The binder covered a surface of mixed loops and helices on the target, a 2Fe-2S ferredoxin-type domain-containing protein from Acidobacteriota. All structures and binding effects described here came from prediction, and none was measured.

Target sequence: MNCSDAREGLFESFNQLVEIEVCRHREMVPENNKLLRCFQYIKMDAVSVGDYCWNGDCTNCQIWYRAEDGEIKSALACRLYVRPGMVITGLSANLRIDLTE

Starting binder, an 83-residue minibinder: GDPLRGATVHPAVLRPGNPTVVIVLNVPRRNVRDYRAVVREAERRYRREFEANGIEAEVRVRARLKKAAPRTVQVFVFIRLLN

In silico complex, binder last:
Amino acid sequence: MNCSDAREGLFESFNQLVEIEVCRHREMVPENNKLLRCFQYIKMDAVSVGDYCWNGDCTNCQIWYRAEDGEIKSALACRLYVRPGMVITGLSANLRIDLTE
Amino acid sequence: GDPLRGATVHPAVLRPGNPTVVIVLNVPRRNVRDYRAVVREAERRYRREFEANGIEAEVRVRARLKKAAPRTVQVFVFIRLLN
């Protein structure tokens, strides 16, 4: 509990950053957060104003990732929690994140 | 009434070294009579909340209808932290 930091009541908190791979780009993102919020962390303005419902009703935030069994599976980024070492191999065309620097 | 009645808040994570953050509010479209009133009320509330907590910030608000959420007015609270 942190009753002296006013920012914690206004913004989502995290303890540490974890590394994931997004279409061959290494990214450091907040742990224990839904993946769409992690994408927002990487590209705040672009993701925030993108055409997403944020509640699982649409498929615009769909991604493909390599599961623990080696299979490629899909999920909605607004519902899937990030895991350290997660490998995202594809993004919906509607999930427009320019990761080039 | 409350122009933001029924809103769902999607808070963002602050990125160290990035003073810019956007909070997204999903307001049921049927509760919105005046887009300008929604924008003004969101702006007023966040500015007041920041002032009450000693947070220096610039606040700008926009409202949009999105294809992905046709029954929702999405309100974007653009925040630039100044300290």

At the outset, the binder's loop from P11 to R15 lay against the target's F11, E12, F14, P30, R37 and Y41. Binder strands crossed the target's M44, S48 and V49, and a second binder loop, K66 to A69, followed the target around D51. Every edit was made to the binder, and each trial was compared with the current lead, initially the starting design.

## Trial 1: N83->S

N83->S was predicted to be harmless, but brought no gain and was not kept. Neither asparagine nor serine made lasting contact with the target from this last position in the chain.

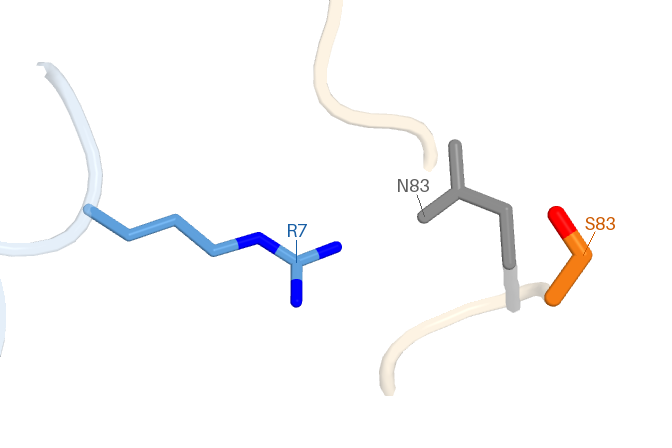
N83->S near the target's R7, with the old side chain gray, the new one orange and target residues blue. Throughout, dashed lines are the polar contacts of just the one model drawn; the text goes by what most predictions agree on, which may be fewer bonds.

## Trial 2: V13->W + V22->F + E49->V + A68->G

V13->W + V22->F + E49->V + A68->G gave a far poorer predicted binder, which could not be placed reliably on the target. The binder's V13 had nestled among the target's E12, F14, P30, R37 and Y41, and V22 had rested against target M44 and S48. Large aromatic rings may have crowded those sites, although the simultaneous edits prevented assigning blame.

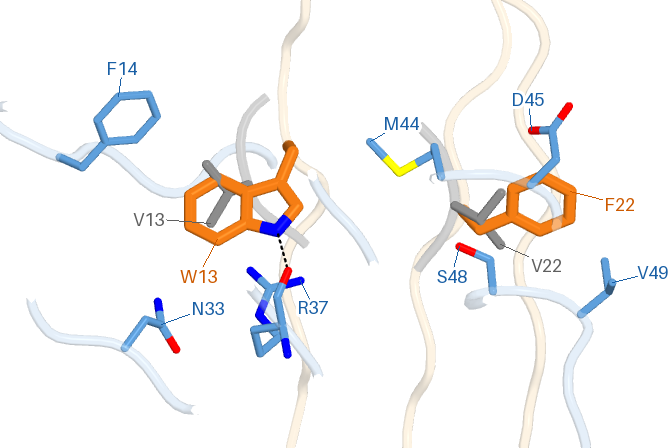
V13->W and V22->F with the target's F14, N33, R37, M44, D45, S48 and V49.

## Trial 3: R15->Y

R15->Y was predicted to be very harmful. Arginine had hydrogen-bonded to the backbone of the target's Y41 and I42. Tyrosine lay against target F14, L17 and Y41 but made neither bond, and the binder's A12, V13 and I23 also lost contacts. The ring apparently could not replace arginine's long reach and hydrogen-bond donors.

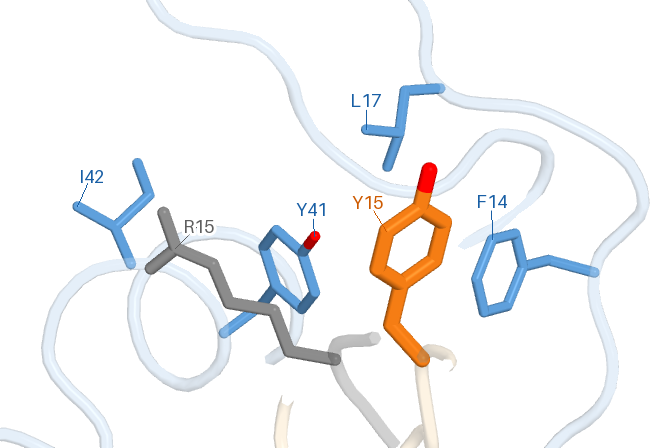
R15->Y with the target's F14, L17, Y41 and I42.

## Trial 4: V13->E

With V13->E, the design became a much poorer predicted binder, and its position on the target was uncertain. Valine had occupied a pocket lined partly by the target's F14, P30 and Y41. Burying a negative charge there, close to target E12, was probably costly.

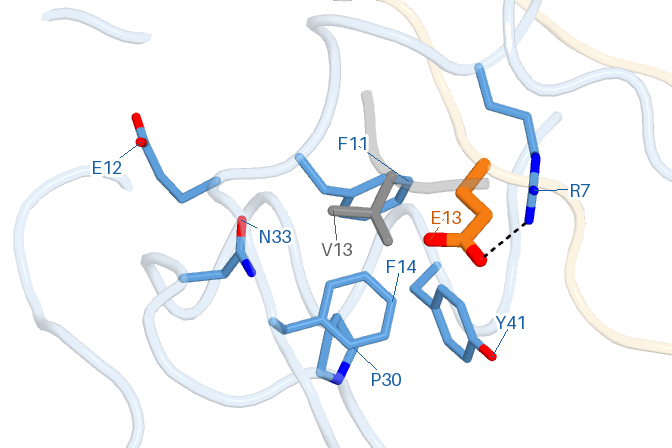
V13->E with the target's R7, F11, E12, F14, P30, N33 and Y41.

## Trial 5: P11->D + V21->M

P11->D + V21->M was predicted to be severely harmful, leaving no dependable model of the complex. The binder's P11 had made a backbone hydrogen bond to target R37, while V21 had touched target F11 and M44. Lost loop rigidity, a longer side chain on the strand, or both could have been responsible.

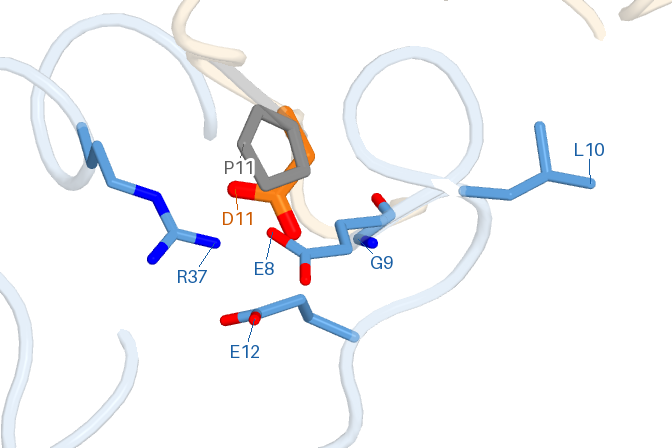
P11->D with the target's E8, G9, L10, E12 and R37.

## Trial 6: A12->P + N18->L

A12->P + N18->L produced a better predicted binder. Proline kept alanine's backbone hydrogen bond with target E12 and its contact with target M44, and also reached target F11. Leucine met M44 from a loop position where asparagine had made no lasting contact. Elsewhere, the binder's P11 gained contact with target E12, while I23 lost target F11.

Fuller cover of the nonpolar F11 and M44 patch, perhaps with a stiffer loop, was a plausible explanation, though neither edit was tested alone. Both were carried into the current lead.

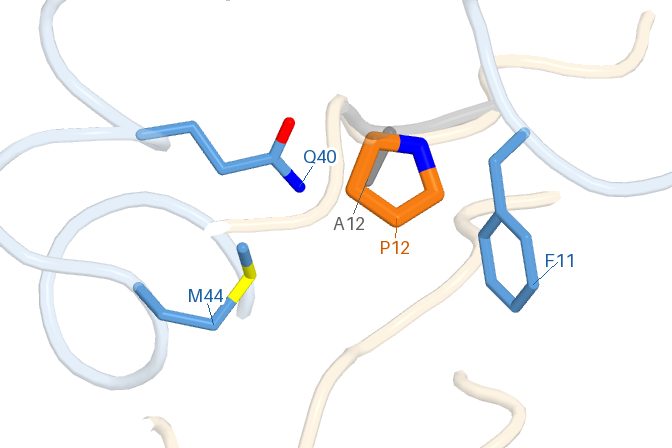
A12->P with the target's F11, Q40 and M44.

## Trial 7: E49->P

The prediction for E49->P was that it would be very harmful, and no trustworthy binding arrangement emerged. The binder's E49 sat in a helix and leaned against target L10. Proline lacks the backbone NH that normally holds a helix together, so it probably distorted this one.

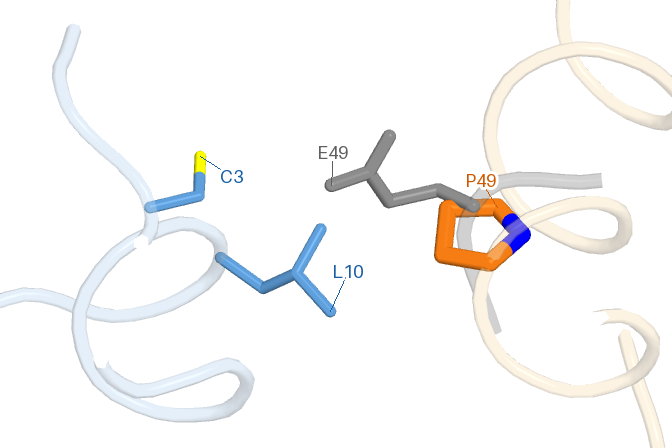
E49->P, overlaid on the earlier design's pose, with the target's C3 and L10.

## Trial 8: T8->E + Y35->A + E49->A + F50->L

T8->E + Y35->A + E49->A + F50->L was predicted to be helpful, and all four edits entered the current lead. On the binder's helix, L50 kept phenylalanine's contact with target L10 but gave up target F11, and A49 only grazed L10. The binder's new E8 brushed target N55, position 35 stayed clear of the target, and I79 loosened its contact with F11.

These mostly reduced contacts did not explain the gain. Alanine and leucine both suit helices, but no single edit could be credited.

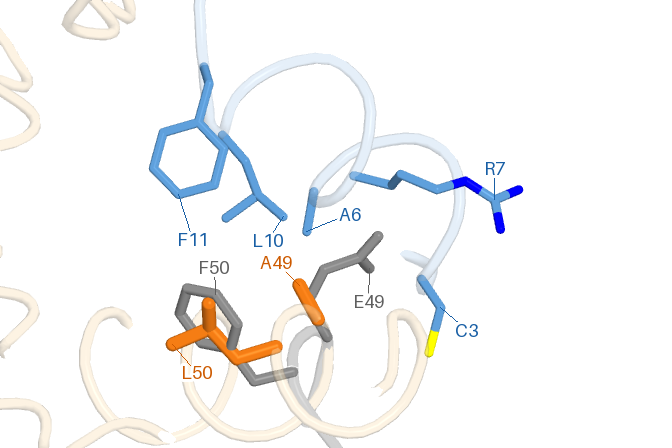
F50->L and E49->A with the target's C3, A6, R7, L10 and F11.

## Trial 9: A37->R

A37->R left predicted binding about the same and was not adopted. This position on the binder's helix lay away from the interface, and even the long arginine found no lasting partner on the target.

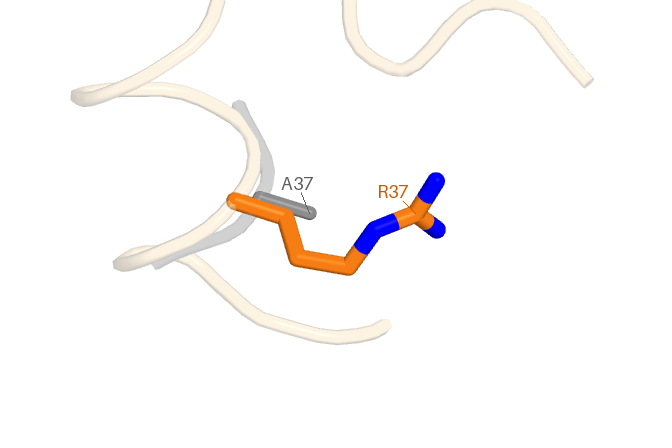
A37->R, with no target residue near enough to be drawn.

## Trial 10: P11->V + V13->K

A far poorer predicted binder resulted from P11->V + V13->K, with no reliable placement on the target. The binder's P11 had lain against target F11 and E12, and V13 had filled the pocket beside target F14 and Y41. The edits removed a backbone constraint and introduced a charge, and this trial could not separate those effects.

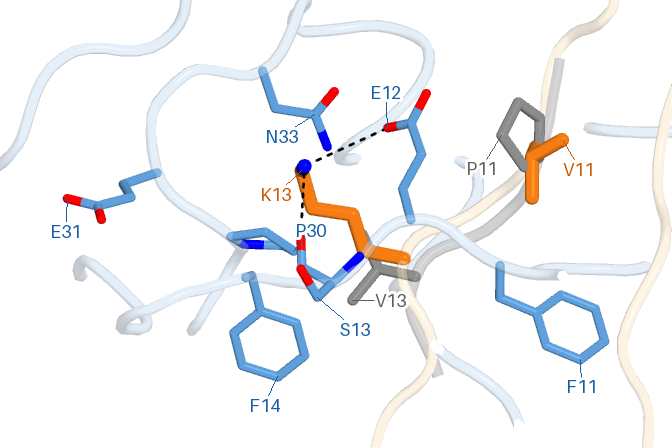
V13->K and P11->V with the target's F11, E12, S13, F14, P30, E31 and N33.

## Trial 11: E8->S + V13->I

E8->S + V13->I was predicted to be strongly harmful. Serine lost glutamate's faint contact with target N55. Isoleucine stayed in valine's pocket but exchanged target E12 for N33, while the binder's P11 lost target F11 and V21 lost target M44. One extra carbon may have been enough to shift the loop, although a contribution from E8->S could not be excluded.

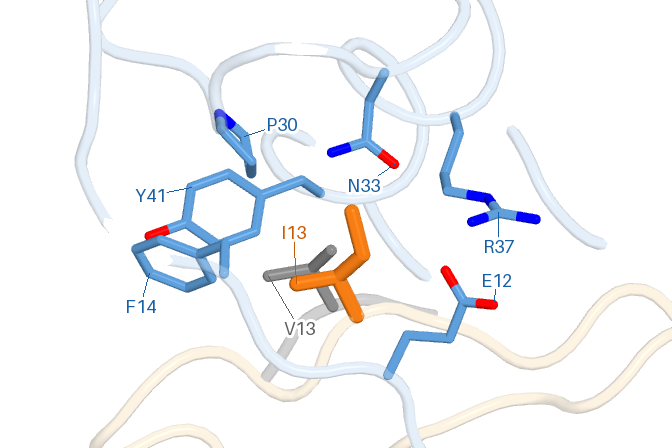
V13->I with the target's E12, F14, P30, N33, R37 and Y41.

## Trial 12: V13->K

V13->K alone made a much poorer predicted binder, again without a dependable bound position. Lysine was therefore sufficient for a loss like that in trial 10, leaving the effect of P11->V unknown. With both charges disfavored at binder position 13, the pocket seemed to need a compact, nonpolar side chain.

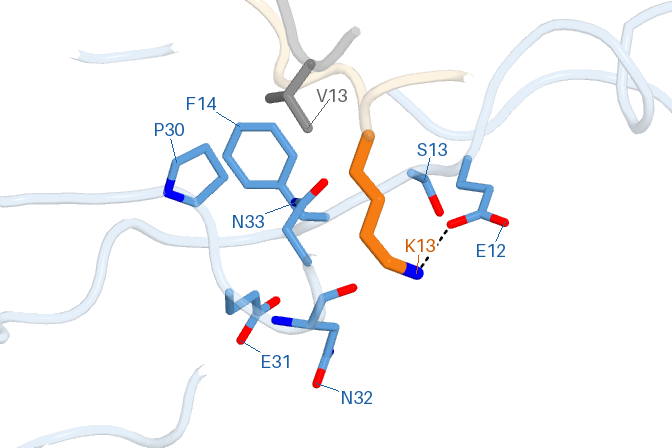
V13->K with the target's E12, S13, F14, P30, E31, N32 and N33.

## Trial 13: F76->Y

F76->Y yielded a better predicted binder and joined the current lead. From its binder strand, tyrosine rested against the target's S48 and V49, just as phenylalanine had, while the binder's K66 lost a hydrogen bond to the backbone of target G50. The added hydroxyl may have suited a partly exposed site, but the contacts did not account for the improvement.

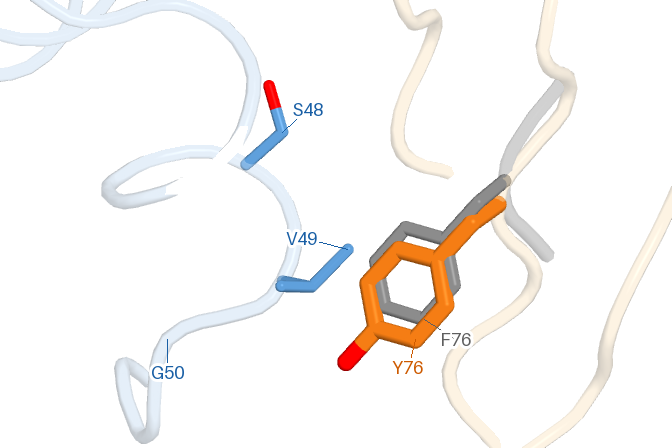
F76->Y with the target's S48, V49 and G50.

## Trial 14: A68->L

A68->L was predicted to be harmful. Leucine kept alanine's contacts with target D51, Y52 and C58 and added C53. However, binder positions 67 and 68 both lost their backbone hydrogen bonds to D51, and A69 lost C53, although K66 regained its bond to target G50. The larger side chain probably pushed the binder's loop out of its close fit.

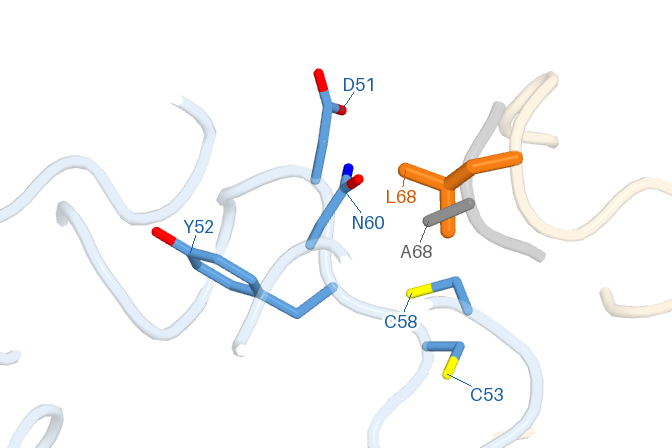
A68->L with the target's D51, Y52, C53, C58 and N60.

## Trial 15: L18->M + V21->L + Y46->K + K66->S

Together, L18->M + V21->L + Y46->K + K66->S made a far poorer predicted binder. Methionine only skimmed target M44, and leucine at binder position 21 lost that residue altogether. K46 traded contact with target L10 for a hydrogen bond to the backbone of target G9, and S66 bonded to target D51 instead of V49.

The binder's V13 also lost target E12 and R37, and V24 lost target W54. New contacts from binder L14 and P16 apparently did not make up for the looser fit, though no individual edit could be blamed.

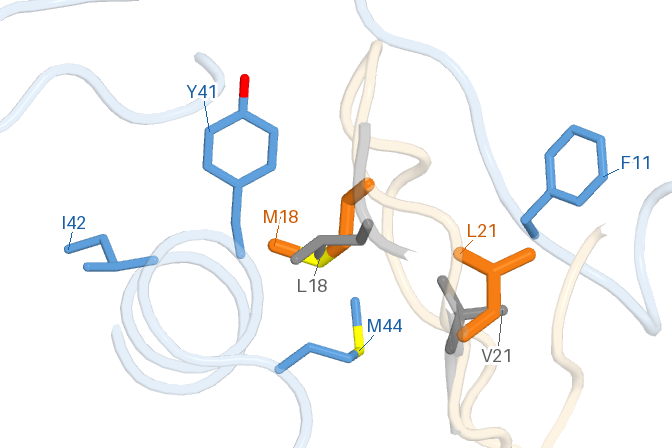
V21->L and L18->M with the target's F11, Y41, I42 and M44.

## Trial 16: K66->N + Q74->F

K66->N + Q74->F came out as a poorer predicted binder. Asparagine bonded to the backbone of target G50 and Y52 instead of V49, while phenylalanine exchanged glutamine's bond to Y52 for contact with target C53. The binder's R64 gained a hydrogen bond to V49 and a salt bridge with target D51, but K67 and A68 lost their backbone bonds to D51. As in trial 14, that loss may have outweighed the additions.

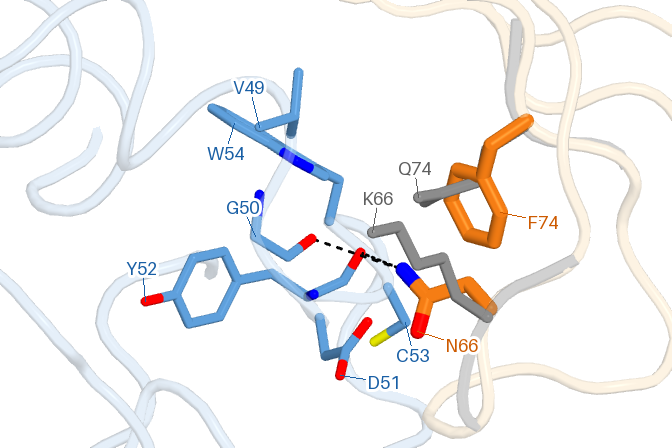
K66->N and Q74->F with the target's V49, G50, D51, Y52, C53 and W54.

## Trial 17: A68->G

On its own, A68->G was predicted to be harmful. Glycine preserved the backbone hydrogen bond to target D51 but lost alanine's close fit against target D51, Y52 and C58, and may have loosened the loop. Given the leucine result, a methyl group appeared to be about the size this site accommodated.

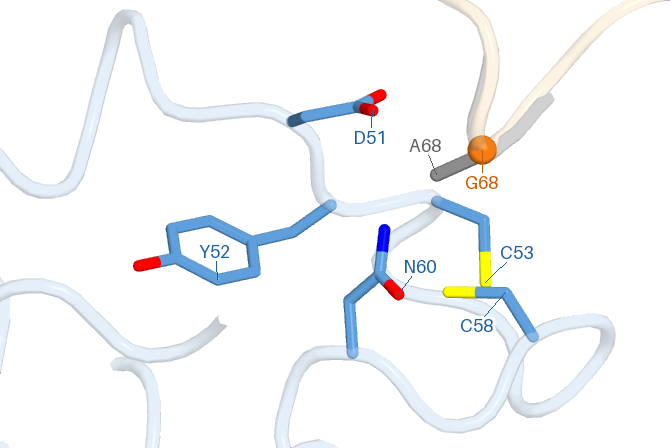
A68->G with the target's D51, Y52, C53, C58 and N60.

## Trial 18: P11->K + V21->I + N26->L + A68->K

P11->K + V21->I + N26->L + A68->K was predicted to be highly harmful. K11 kept proline's contacts and added target L10, but I21 lost target M44. L26 replaced a hydrogen bond to the backbone of target C53 with contact against W54. K68 retained only target C58, and binder positions 67 and 68 lost their bonds to target D51. These losses echoed earlier trials, but their separate costs remained unknown.

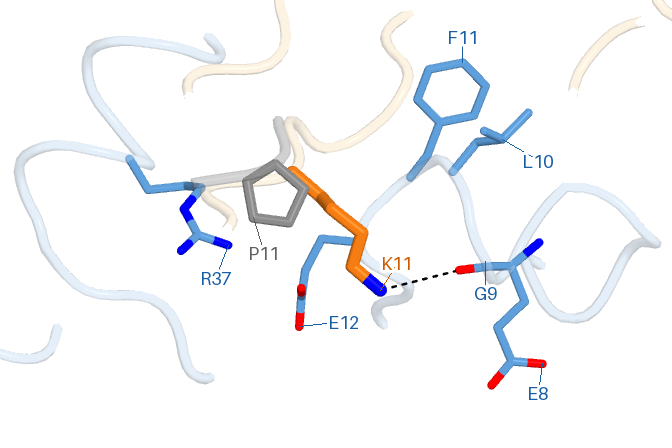
P11->K with the target's E8, G9, L10, F11, E12 and R37.

## Trial 19: I79->V

I79->V was predicted to be harmless and left the current lead in place. The binder's isoleucine had only grazed target F11 by this stage, so the shorter valine had little to lose.

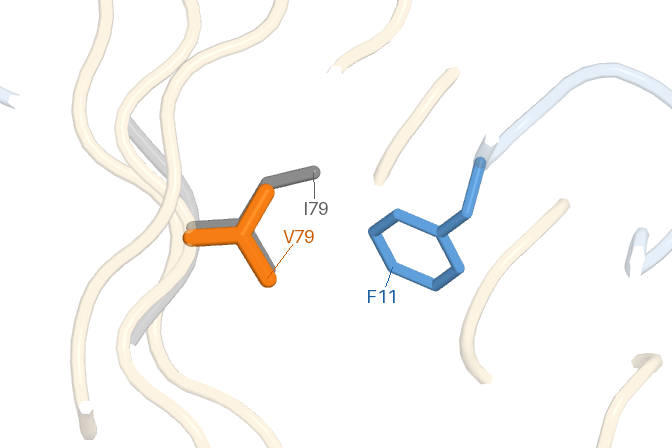
I79->V with the target's F11.

## The best design

The design from trial 13 was the best overall and a far better predicted binder than the start, with a confidently modelled interface. It carried T8->E + A12->P + N18->L + Y35->A + E49->A + F50->L + F76->Y.

Final sequence: GDPLRGAEVHPPVLRPGLPTVVIVLNVPRRNVRDARAVVREAERRYRRALEANGIEAEVRVRARLKKAAPRTVQVYVFIRLLN

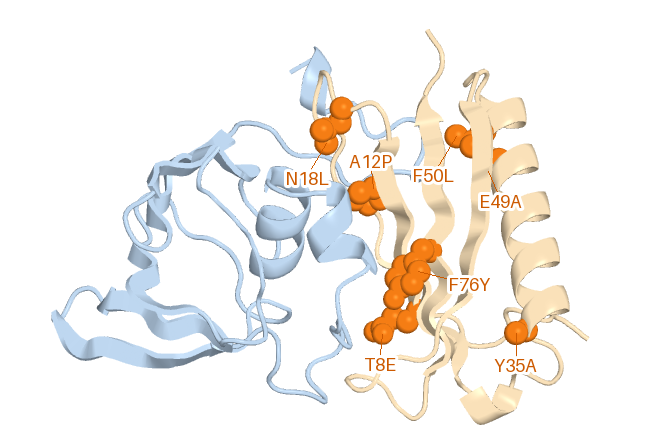
The whole final complex, with the target pale blue, the binder pale orange and side chains that differ from the start as orange spheres.

## What the target wants from a binder

The predictions favored a compact valine at binder position 13, in the pocket by target F14, P30 and Y41, and an arginine at 15 to hydrogen-bond with the backbone of target Y41 and I42. They also favored nonpolar cover of target F11 and M44, supplied by binder P12, L18 and V21. Every variant replacing the binder's P11 or V21 fared much worse, though always alongside other edits.

Farther along the interface, the predictions preferred tyrosine to phenylalanine at binder position 76, against target S48 and V49. Alanine was favored at 68, with the backbone bonds from binder positions 67 and 68 to target D51 intact.

They argued against a charge, and probably extra bulk, at binder position 13, proline in the helix at 49, and either glycine or a large side chain at 68. New contacts generally brought no predicted benefit when they displaced the close fit and backbone hydrogen bonds of the two binder loops.